Scientist: A tyrosine in one of the target's loops meets the binder's first and second helices. The target is a glycohydrolase toxin TNT-related protein from Herbidospora, and the design is a 79-residue minibinder.

Target sequence: MGGTAAYAENAVQPKSSPTLRPSAPPPKKMAHNRIPQNIGQICGAPYVTGDPDLGPVRLPRSGYLGALVRGYVPMGGLKPQHFLSRYWNYGVNDYRYPPNSGFALSGNYPNGRLLSKTTFLQIGMKLDRFGGYGGAFFAPMGDAFAKRALPPRNLNTNPQDPAHPCNYHVFRVLKSFRVDVGPVSPAFQQPGGGTQYHVLSKYIPEAPQSNEEVPVSWLLQNGYLQELTPPDQRTSMRRS

Starting binder: MEEFTREEKIEMVKFTISVLKDALELLEDGEDLGDPTVTIESTKKQIEQNKKALEDLLAGGPNELVEKSIEAKKRRANY

Backbone model:
Amino acid sequence: MGGTAAYAENAVQPKSSPTLRPSAPPPKKMAHNRIPQNIGQICGAPYVTGDPDLGPVRLPRSGYLGALVRGYVPMGGLKPQHFLSRYWNYGVNDYRYPPNSGFALSGNYPNGRLLSKTTFLQIGMKLDRFGGYGGAFFAPMGDAFAKRALPPRNLNTNPQDPAHPCNYHVFRVLKSFRVDVGPVSPAFQQPGGGTQYHVLSKYIPEAPQSNEEVPVSWLLQNGYLQELTPPDQRTSMRRS
Amino acid sequence: MEEFTREEKIEMVKFTISVLKDALELLEDGEDLGDPTVTIESTKKQIEQNKKALEDLLAGGPNELVEKSIEAKKRRANY
């Protein structure tokens, strides 16, 4: 489901005066017997109420990742029931992603102008991402997690890839290519305001044109990006 | 990974119904939830589908909607 995670950035417009009743308790047994094999890993199991779509319970508190998630409030402090009522789409069994691929508007909805534009990513630029190799969105390396307005699942460590806690990846650009760039709109109870890059097949003639997006995996396989070792995974050196 | 018990599935469906009822209230109050496929009409339909799923589980049977939801969550937990 790589492409849909890439839309996570543009919020449903936050509502000012919710009248929601107290939430029903989440299913108590859902978490008990469903924990993946990566228990104890940062951003791994367990998940909030045992639900991987609500994100990991254990978040990094130090190092480079600790700095990126500082100030992140899971679900913006909403209880699971209230978060899901706003951000889950049971018709497709996935999040309700914001419109405009998550790019912000100038001014007030619905009359604002879309703030995305095209730019070239230049050779040597560093990009990062919280998410798997099937996604098509990046940030300039170092943007705070809350500024990306991603849904909580984007923090889940892939148990098949324990070398990337919090599914955090860093890349260097090896060939220049065009992307859509712009500020991230609020979404998922997160403020947004960071920068996102969106990779589209129409900007890369040699990429498969059957899909509108180009995934990270293709960019790596075709020499557009090089994956780098994330800062926290380098030998013994720590950031405080 | 162990299978969910029938009782666990019942609790999951009850929770889903409560989520959908809250979403319906937001939509009926005029809130734009940002996804045009999530409407008052579609939310009411999903509530009815989940009420049917609850009936199926209480009668001792399986329900396809519930099994699809569980499988999707298992897939996400394992990547």
């Amino acid at each position: 489901m790589g492409g849909t995670a890439a839309y996570a950035e543009n919020a449903v417009q936050p509502k000012s005066s919710p009248t929601l009743r107290p939430s029903a308790p989440p299913p108590k047994k859902m978490a008990h017997n469903r924990i993946p094999q990566n228990i104890g890993q940062i951003c791994g199991a367990p998940y909030v109420t045992g639900d991987p779509d609500l994100g990991p319970v254990r978040l990094p508190r130090s190092g480079y990742l600790g700095a990126l998630v500082r100030g992140y409030v899971p679900m913006g402090g909403l209880k699971p029931q209230h978060f899901l009522s706003r951000y889950w789409n049971y018709g497709v069994n996935d999040y309700r992603y914001p419109p405009n691929s998550g790019f912000a508007l100038s001014g007030n909805y619905p009359n604002g102008r879309l703030l995305s534009k095209t730019t070239f990513l230049q050779i040597g630029m560093k990009l990062d991402r919280f998410g798997g190799y099937g996604g098509a969105f990046f940030a300039p390396m170092g943007d705070a997690f809350a500024k990306r307005a991603l849904p909580p699942r984007n923090l889940n460590t892939n148990p098949q890839d324990p070398a990337h806690p919090c599914n955090y990846h860093v890349f260097r650009v090896l060939k220049s290519f065009r992307v859509d760039v712009g500020p991230v709109s609020p979404a998922f109870q997160q403020p947004g305001g960071g920068t996102q890059y969106h990779v589209l097949s129409k900007y890369i003639p040699e990429a498969p044109q059957s899909n509108e997006e180009v995934p990270v995996s293709w960019l790596l396989q075709n020499g557009y990006l090089q994956e780098l070792t994330p800062p926290d995974q380098r030998t013994s050196m720590r950031r405080s | 990974m162990e299978e969910f018990t029938r009782e666990e599935k019942i609790e999951m469906v009850k929770f889903t119904i409560s989520v959908l009822k809250d979403a319906l209230e937001l939509l009926e109050d005029g809130e734009d939830l940002g996804d045009p496929t999530v409407t008052i009409e579609s939310t009411k339909k999903q509530i009815e589908q989940n009420k049917k799923a609850l009936e199926d589980l209480l009668a001792g049977g399986p329900n396809e909607l519930v099994e699809k939801s569980i499988e999707a969550k298992k897939r996400r937990a394992n990547y």

Colleague: That is the target's Tyr90. The binder's first helix also lies along the target helix spanning Pro80 to Arg86, while its third reaches target Asp51 and Asp53. All structures and binding outcomes here are computed, and none is measured.

Scientist: Each step edits the binder and is compared with the baseline, the best design so far. Is Asp35Val worth making?

Colleague: Probably not; binding is predicted to fall. Binder Asp35, in a loop, hydrogen-bonds to target Asn89 and rests against Arg96. Valine keeps the Arg96 contact but has no polar group for Asn89, a likely cost. The binder also shifts, losing first-helix contacts.

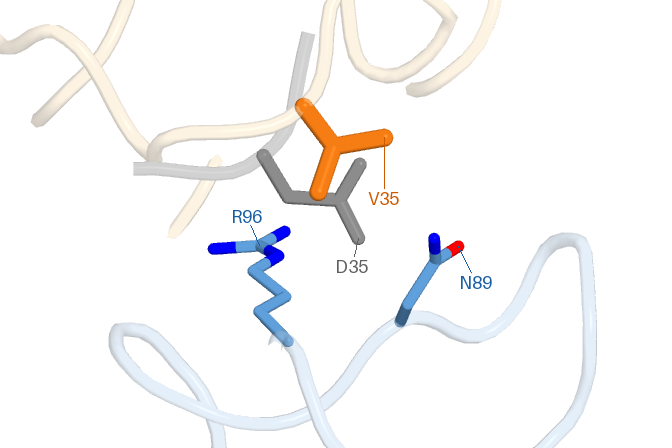
Asp35Val beside target Asn89 and Arg96, with the old side chain gray, the new one orange and target residues blue. Each close-up shows one of several predicted models, with close polar atoms joined by dashes; some don't hold up in repeat predictions, and the text doesn't count them.

Scientist: What does Val19Leu do to affinity?

Colleague: It sharply reduces predicted affinity. Binder Val19, on the first helix, nestles among target Gln81, Leu84, Ser85 and Tyr90. With leucine, no reliable binding arrangement emerges, which suggests too little room for a longer side chain.

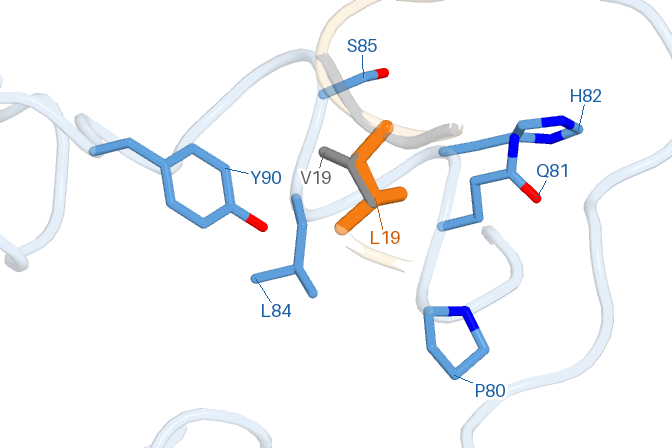
Val19Leu laid onto the earlier pose, among target Gln81, Leu84, Ser85 and Tyr90.

Scientist: Describe the effect of Leu20Tyr.

Colleague: Decline, and a steep one in the prediction. The neighbouring binder Leu20 leans on target Tyr90. The variant cannot be placed with confidence, so I can only infer that a bulky, hydroxyl-bearing ring fits poorly there.

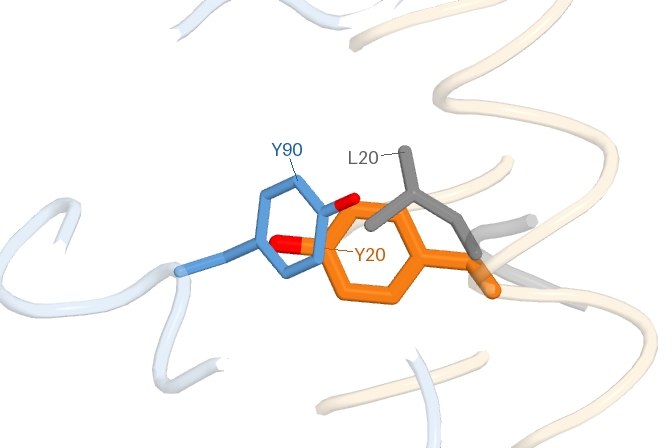
Leu20Tyr beside target Tyr90.

Scientist: Rate Arg76Asn: helps, hurts or neutral?

Colleague: Neutral, as computed. Binder Arg76, on the third helix, forms a salt bridge with target Asp53, hydrogen-bonds to the Asn93 backbone and touches Trp88 and the like-charged Arg153. Asparagine hydrogen-bonds to Asp53 and still touches Arg153. Relief from repulsion may offset the lost contacts. The baseline keeps arginine.

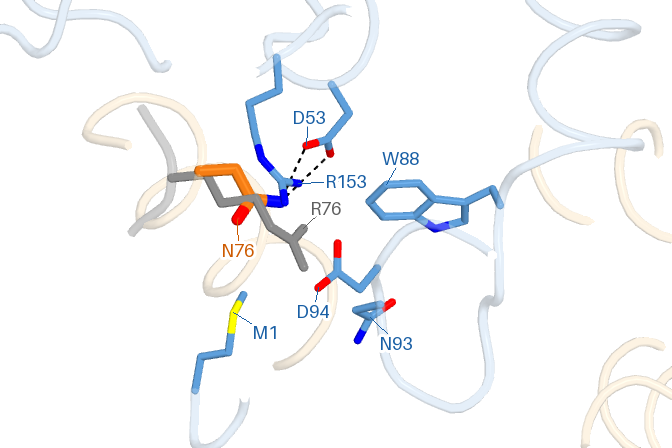
Arg76Asn near target Asp53, Trp88, Asn93 and Arg153.

Scientist: Are Glu3Arg and Asn78His tolerated together?

Colleague: No, a large loss of affinity is predicted. Binder Glu3, in the opening loop, hydrogen-bonds through its backbone to target Arg34, which the new arginine only grazes. On the third helix, both Asn78 and histidine merely brush target Asn158 and Pro159. The binder shifts, and this step cannot separate the two edits.

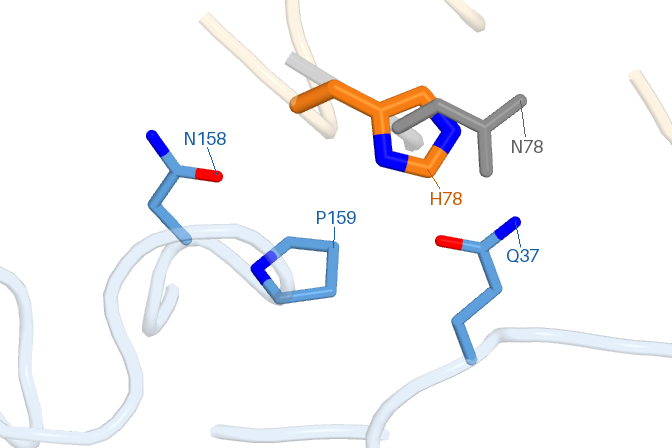
Asn78His near target Asn158 and Pro159.

Scientist: Can Phe15Tyr be regarded as beneficial?

Colleague: No, it is predicted to be detrimental. Binder Phe15, on the first helix, sits among target Pro25, Pro26, Pro27, Pro80, Gln81 and Leu84. Tyrosine adds a hydrogen bond to the Gln81 backbone but leaves Pro25 and Pro80, and the binder's opening loop loses contacts with target Arg34. A hydroxyl may suit this largely nonpolar patch poorly.

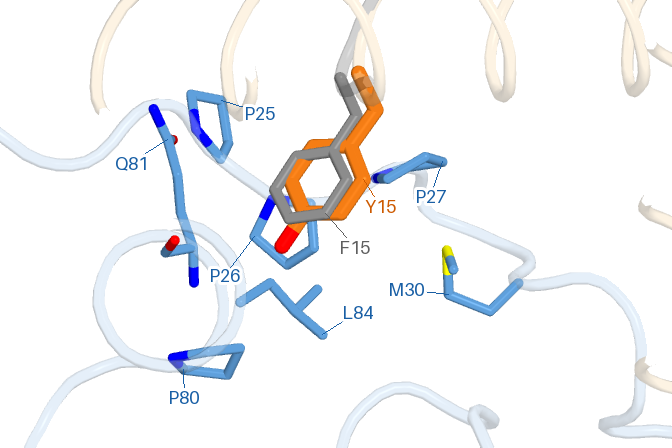
Phe15Tyr among target Pro25, Pro26, Pro27, Pro80, Gln81 and Leu84.

Scientist: Is Glu3Arg worth making on its own?

Colleague: Probably not; predicted binding drops steeply, so the earlier loss needs no help from Asn78His. The backbone bond to target Arg34 disappears, and as the binder shifts, its Phe4 and Glu8 also leave Arg34. Putting a positive charge near that arginine plausibly pushes this end away.

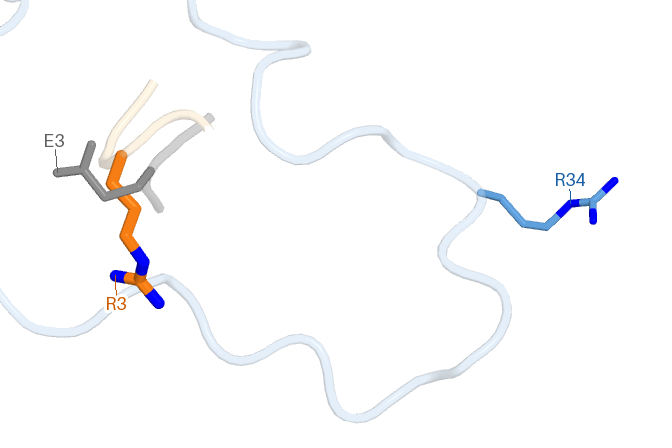
Glu3Arg near target Arg34.

Scientist: What do Phe4Met and Val19Leu together do to affinity?

Colleague: They greatly reduce it in the model. Binder Phe4 normally lies against target Met30 and Arg34, but this variant has no trustworthy placement. Val19Leu does the same alone, so all we learn about methionine is that it offers no rescue.

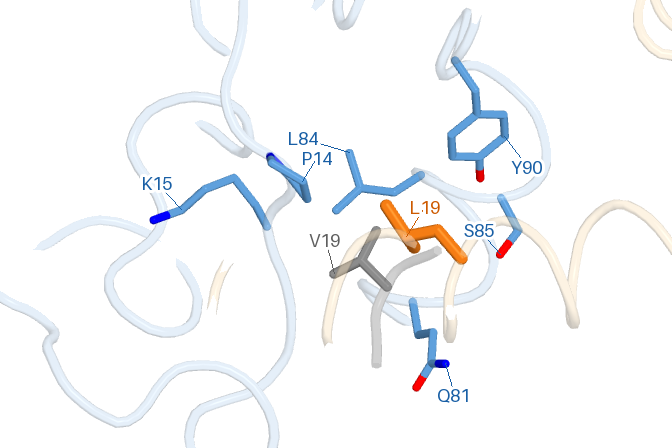
Val19Leu near target Gln81, Leu84, Ser85 and Tyr90.

Scientist: Sum up Met1Trp.

Colleague: Neutral, by prediction. The binder's Met1 has no lasting target contact, whereas tryptophan reaches target Pro52. The binder shifts, however, and its Asp22 and Glu25 lose salt bridges to target Arg21. Gains and losses may cancel, and the baseline stands.

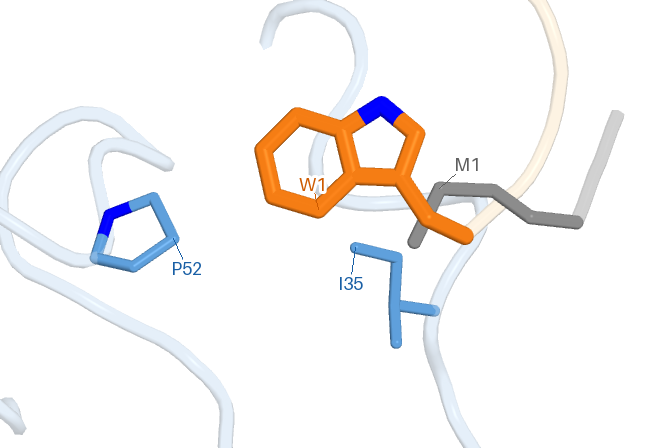
Met1Trp near target Ile35 and Pro52, with the old binder laid onto the new pose.

Scientist: Rate Phe4Tyr with Glu11Val.

Colleague: Neutral in the computation. Binder Tyr4 gives up phenylalanine's contacts with target Met30 and Arg34, and first-helix Val11 loses glutamate's faint touch on target Pro27. Those contacts appear dispensable. Neither edit is kept.

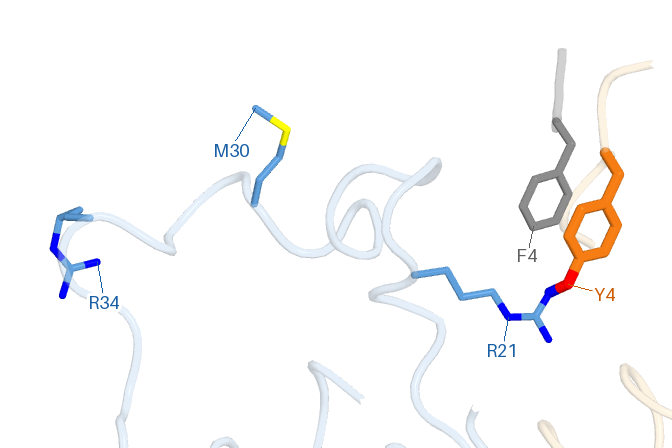
Phe4Tyr near target Arg21, Met30 and Arg34.

Scientist: Is Phe4Glu with Asp32Gln tolerated?

Colleague: Yes, with predicted affinity about unchanged. Binder Glu4 also lets go of target Met30 and Arg34, so a ring seems unnecessary there. In the loop after the first helix, Asp32 skims target Val12 and Lys15, while glutamine skims Tyr109. The baseline stays.

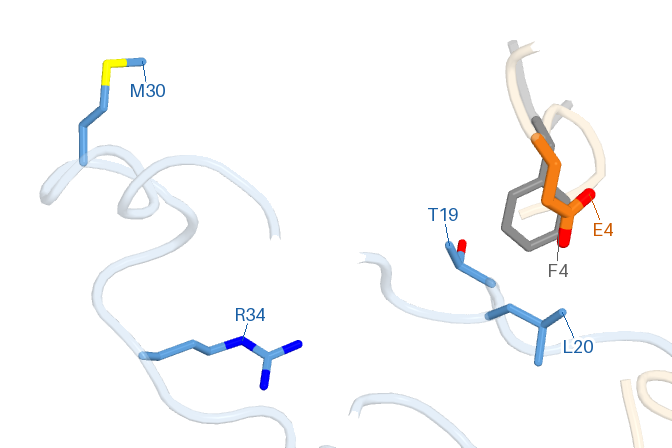
Phe4Glu near target Met30 and Arg34.

Scientist: Is Phe15Tyr beneficial when paired with Asp32Glu?

Colleague: No, the pair is expected to weaken binding. Binder Tyr15 again bonds to the target's Gln81 backbone, this time losing Pro80 and Leu84, and Glu32 hardly reaches target Tyr7. Both tyrosine variants lose Pro80 and fare worse, so the extra hydrogen bond apparently does not pay for the disturbed packing.

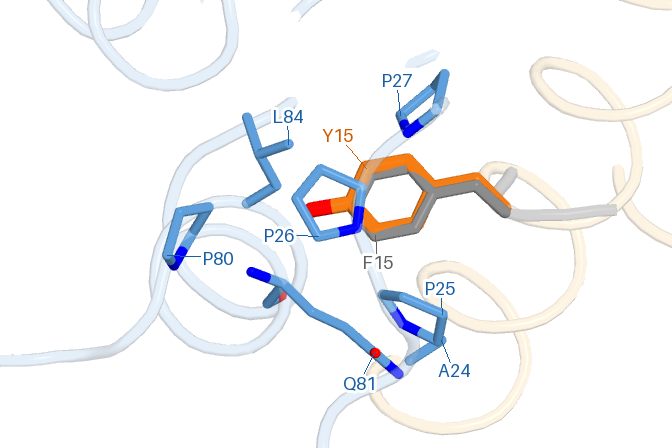
Phe15Tyr near target Ala24, Pro25, Pro26, Pro27, Pro80, Gln81 and Leu84.

Scientist: Is Ala77Leu worth making?

Colleague: Probably, yes. A gain in binding is predicted. Binder Ala77, on the third helix, falls just short of the target, while leucine settles against target Tyr47, Pro52, Asn156 and Pro159. It seems to fill a hollow lined by ring-shaped side chains. That apparently outweighs a shift in which binder Met12 and Phe15 lose contacts along target Pro25 to Pro27. This becomes the baseline.

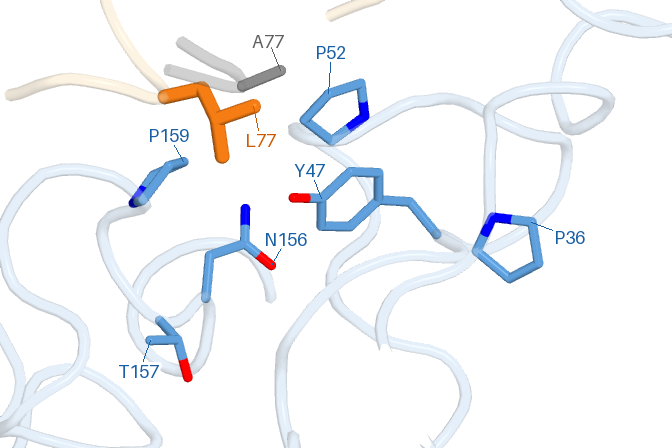
Ala77Leu among target Tyr47, Pro52, Asn156 and Pro159.

Scientist: What does Val38Ile do to affinity?

Colleague: It leaves predicted affinity about where it is. Binder Val38, in the loop before the second helix, touches target Asn89, and so does isoleucine. The extra carbon finds no new partner, and valine stays.

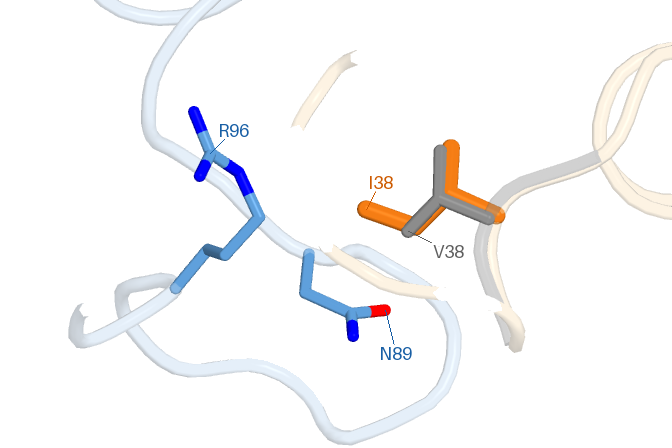
Val38Ile beside target Asn89 and Arg96.

Scientist: Describe Asp22Ile with Tyr79Gln.

Colleague: Improvement, according to the prediction. On the first helix, binder Asp22 hydrogen-bonds to target Gln81; isoleucine trades that bond for broader packing on Gln81, His82 and Ser85. At the binder's tail, Tyr79 lies against target Glu9, whereas Gln79 hydrogen-bonds through its backbone to Asn158 and Asn167. Better surface coverage or a repositioned tail could explain the gain, but neither edit is isolated. Both join Leu77 in the baseline.

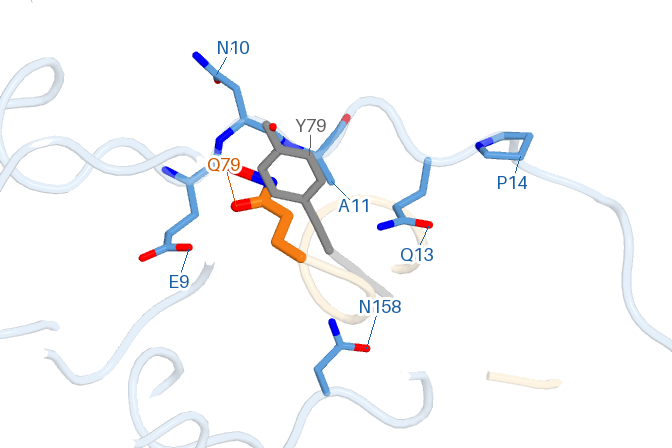
Tyr79Gln near target Glu9, Asn10, Ala11 and Asn158.

Scientist: Rate Val19Thr with Glu25Arg.

Colleague: Neutral, as modelled. Threonine has nearly valine's shape and keeps its contacts with target Gln81, Leu84, Ser85 and Tyr90. Set beside leucine, this suggests that size and shape matter more here than being strictly nonpolar. Binder position 25, further along the helix, has no persistent target contact with either charge. Neither edit is kept.

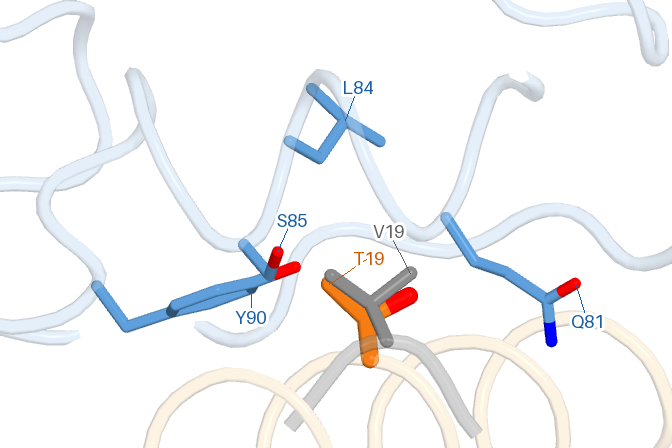
Val19Thr among target Gln81, Leu84, Ser85 and Tyr90.

Scientist: Which design is best overall?

Colleague: The one carrying Asp22Ile, Ala77Leu and Tyr79Gln. It is predicted to bind far better than the start, with a confidently modelled interface.

Its sequence: MEEFTREEKIEMVKFTISVLKIALELLEDGEDLGDPTVTIESTKKQIEQNKKALEDLLAGGPNELVEKSIEAKKRRLNQ

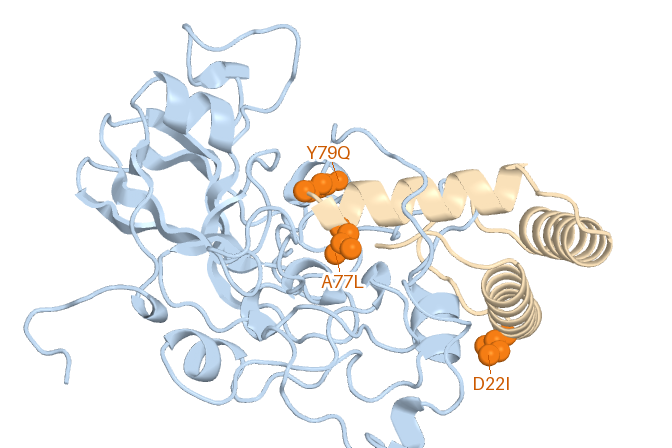
The final complex, with the target pale blue, the binder pale orange and the side chains that differ from the start as orange spheres.

Scientist: What does this target want from a binder?

Colleague: The predictions favor a closely fitted first helix: phenylalanine at binder position 15 against target Pro80, Gln81 and Leu84, a small branched residue at 19, and leucine at 20 against target Tyr90. The following loop is best left with a hydrogen-bonding side chain at 35 for target Asn89, and its Glu31 pairs with target Arg86.

On the third helix, they favor leucine at 77, reaching target Tyr47, Pro52 and Pro159. Binder Lys73 and Arg76 face the target's acidic patch at Asp51 and Asp53, although asparagine serves about equally at 76. Isoleucine at 22 and glutamine at 79 are supported only as a pair.

They argue against leucine at binder position 19, tyrosine at 15 or 20, valine at 35 and arginine at 3, near target Arg34. The substitutions tried at 1, 4, 11, 25, 32 and 38 offer no predicted gain.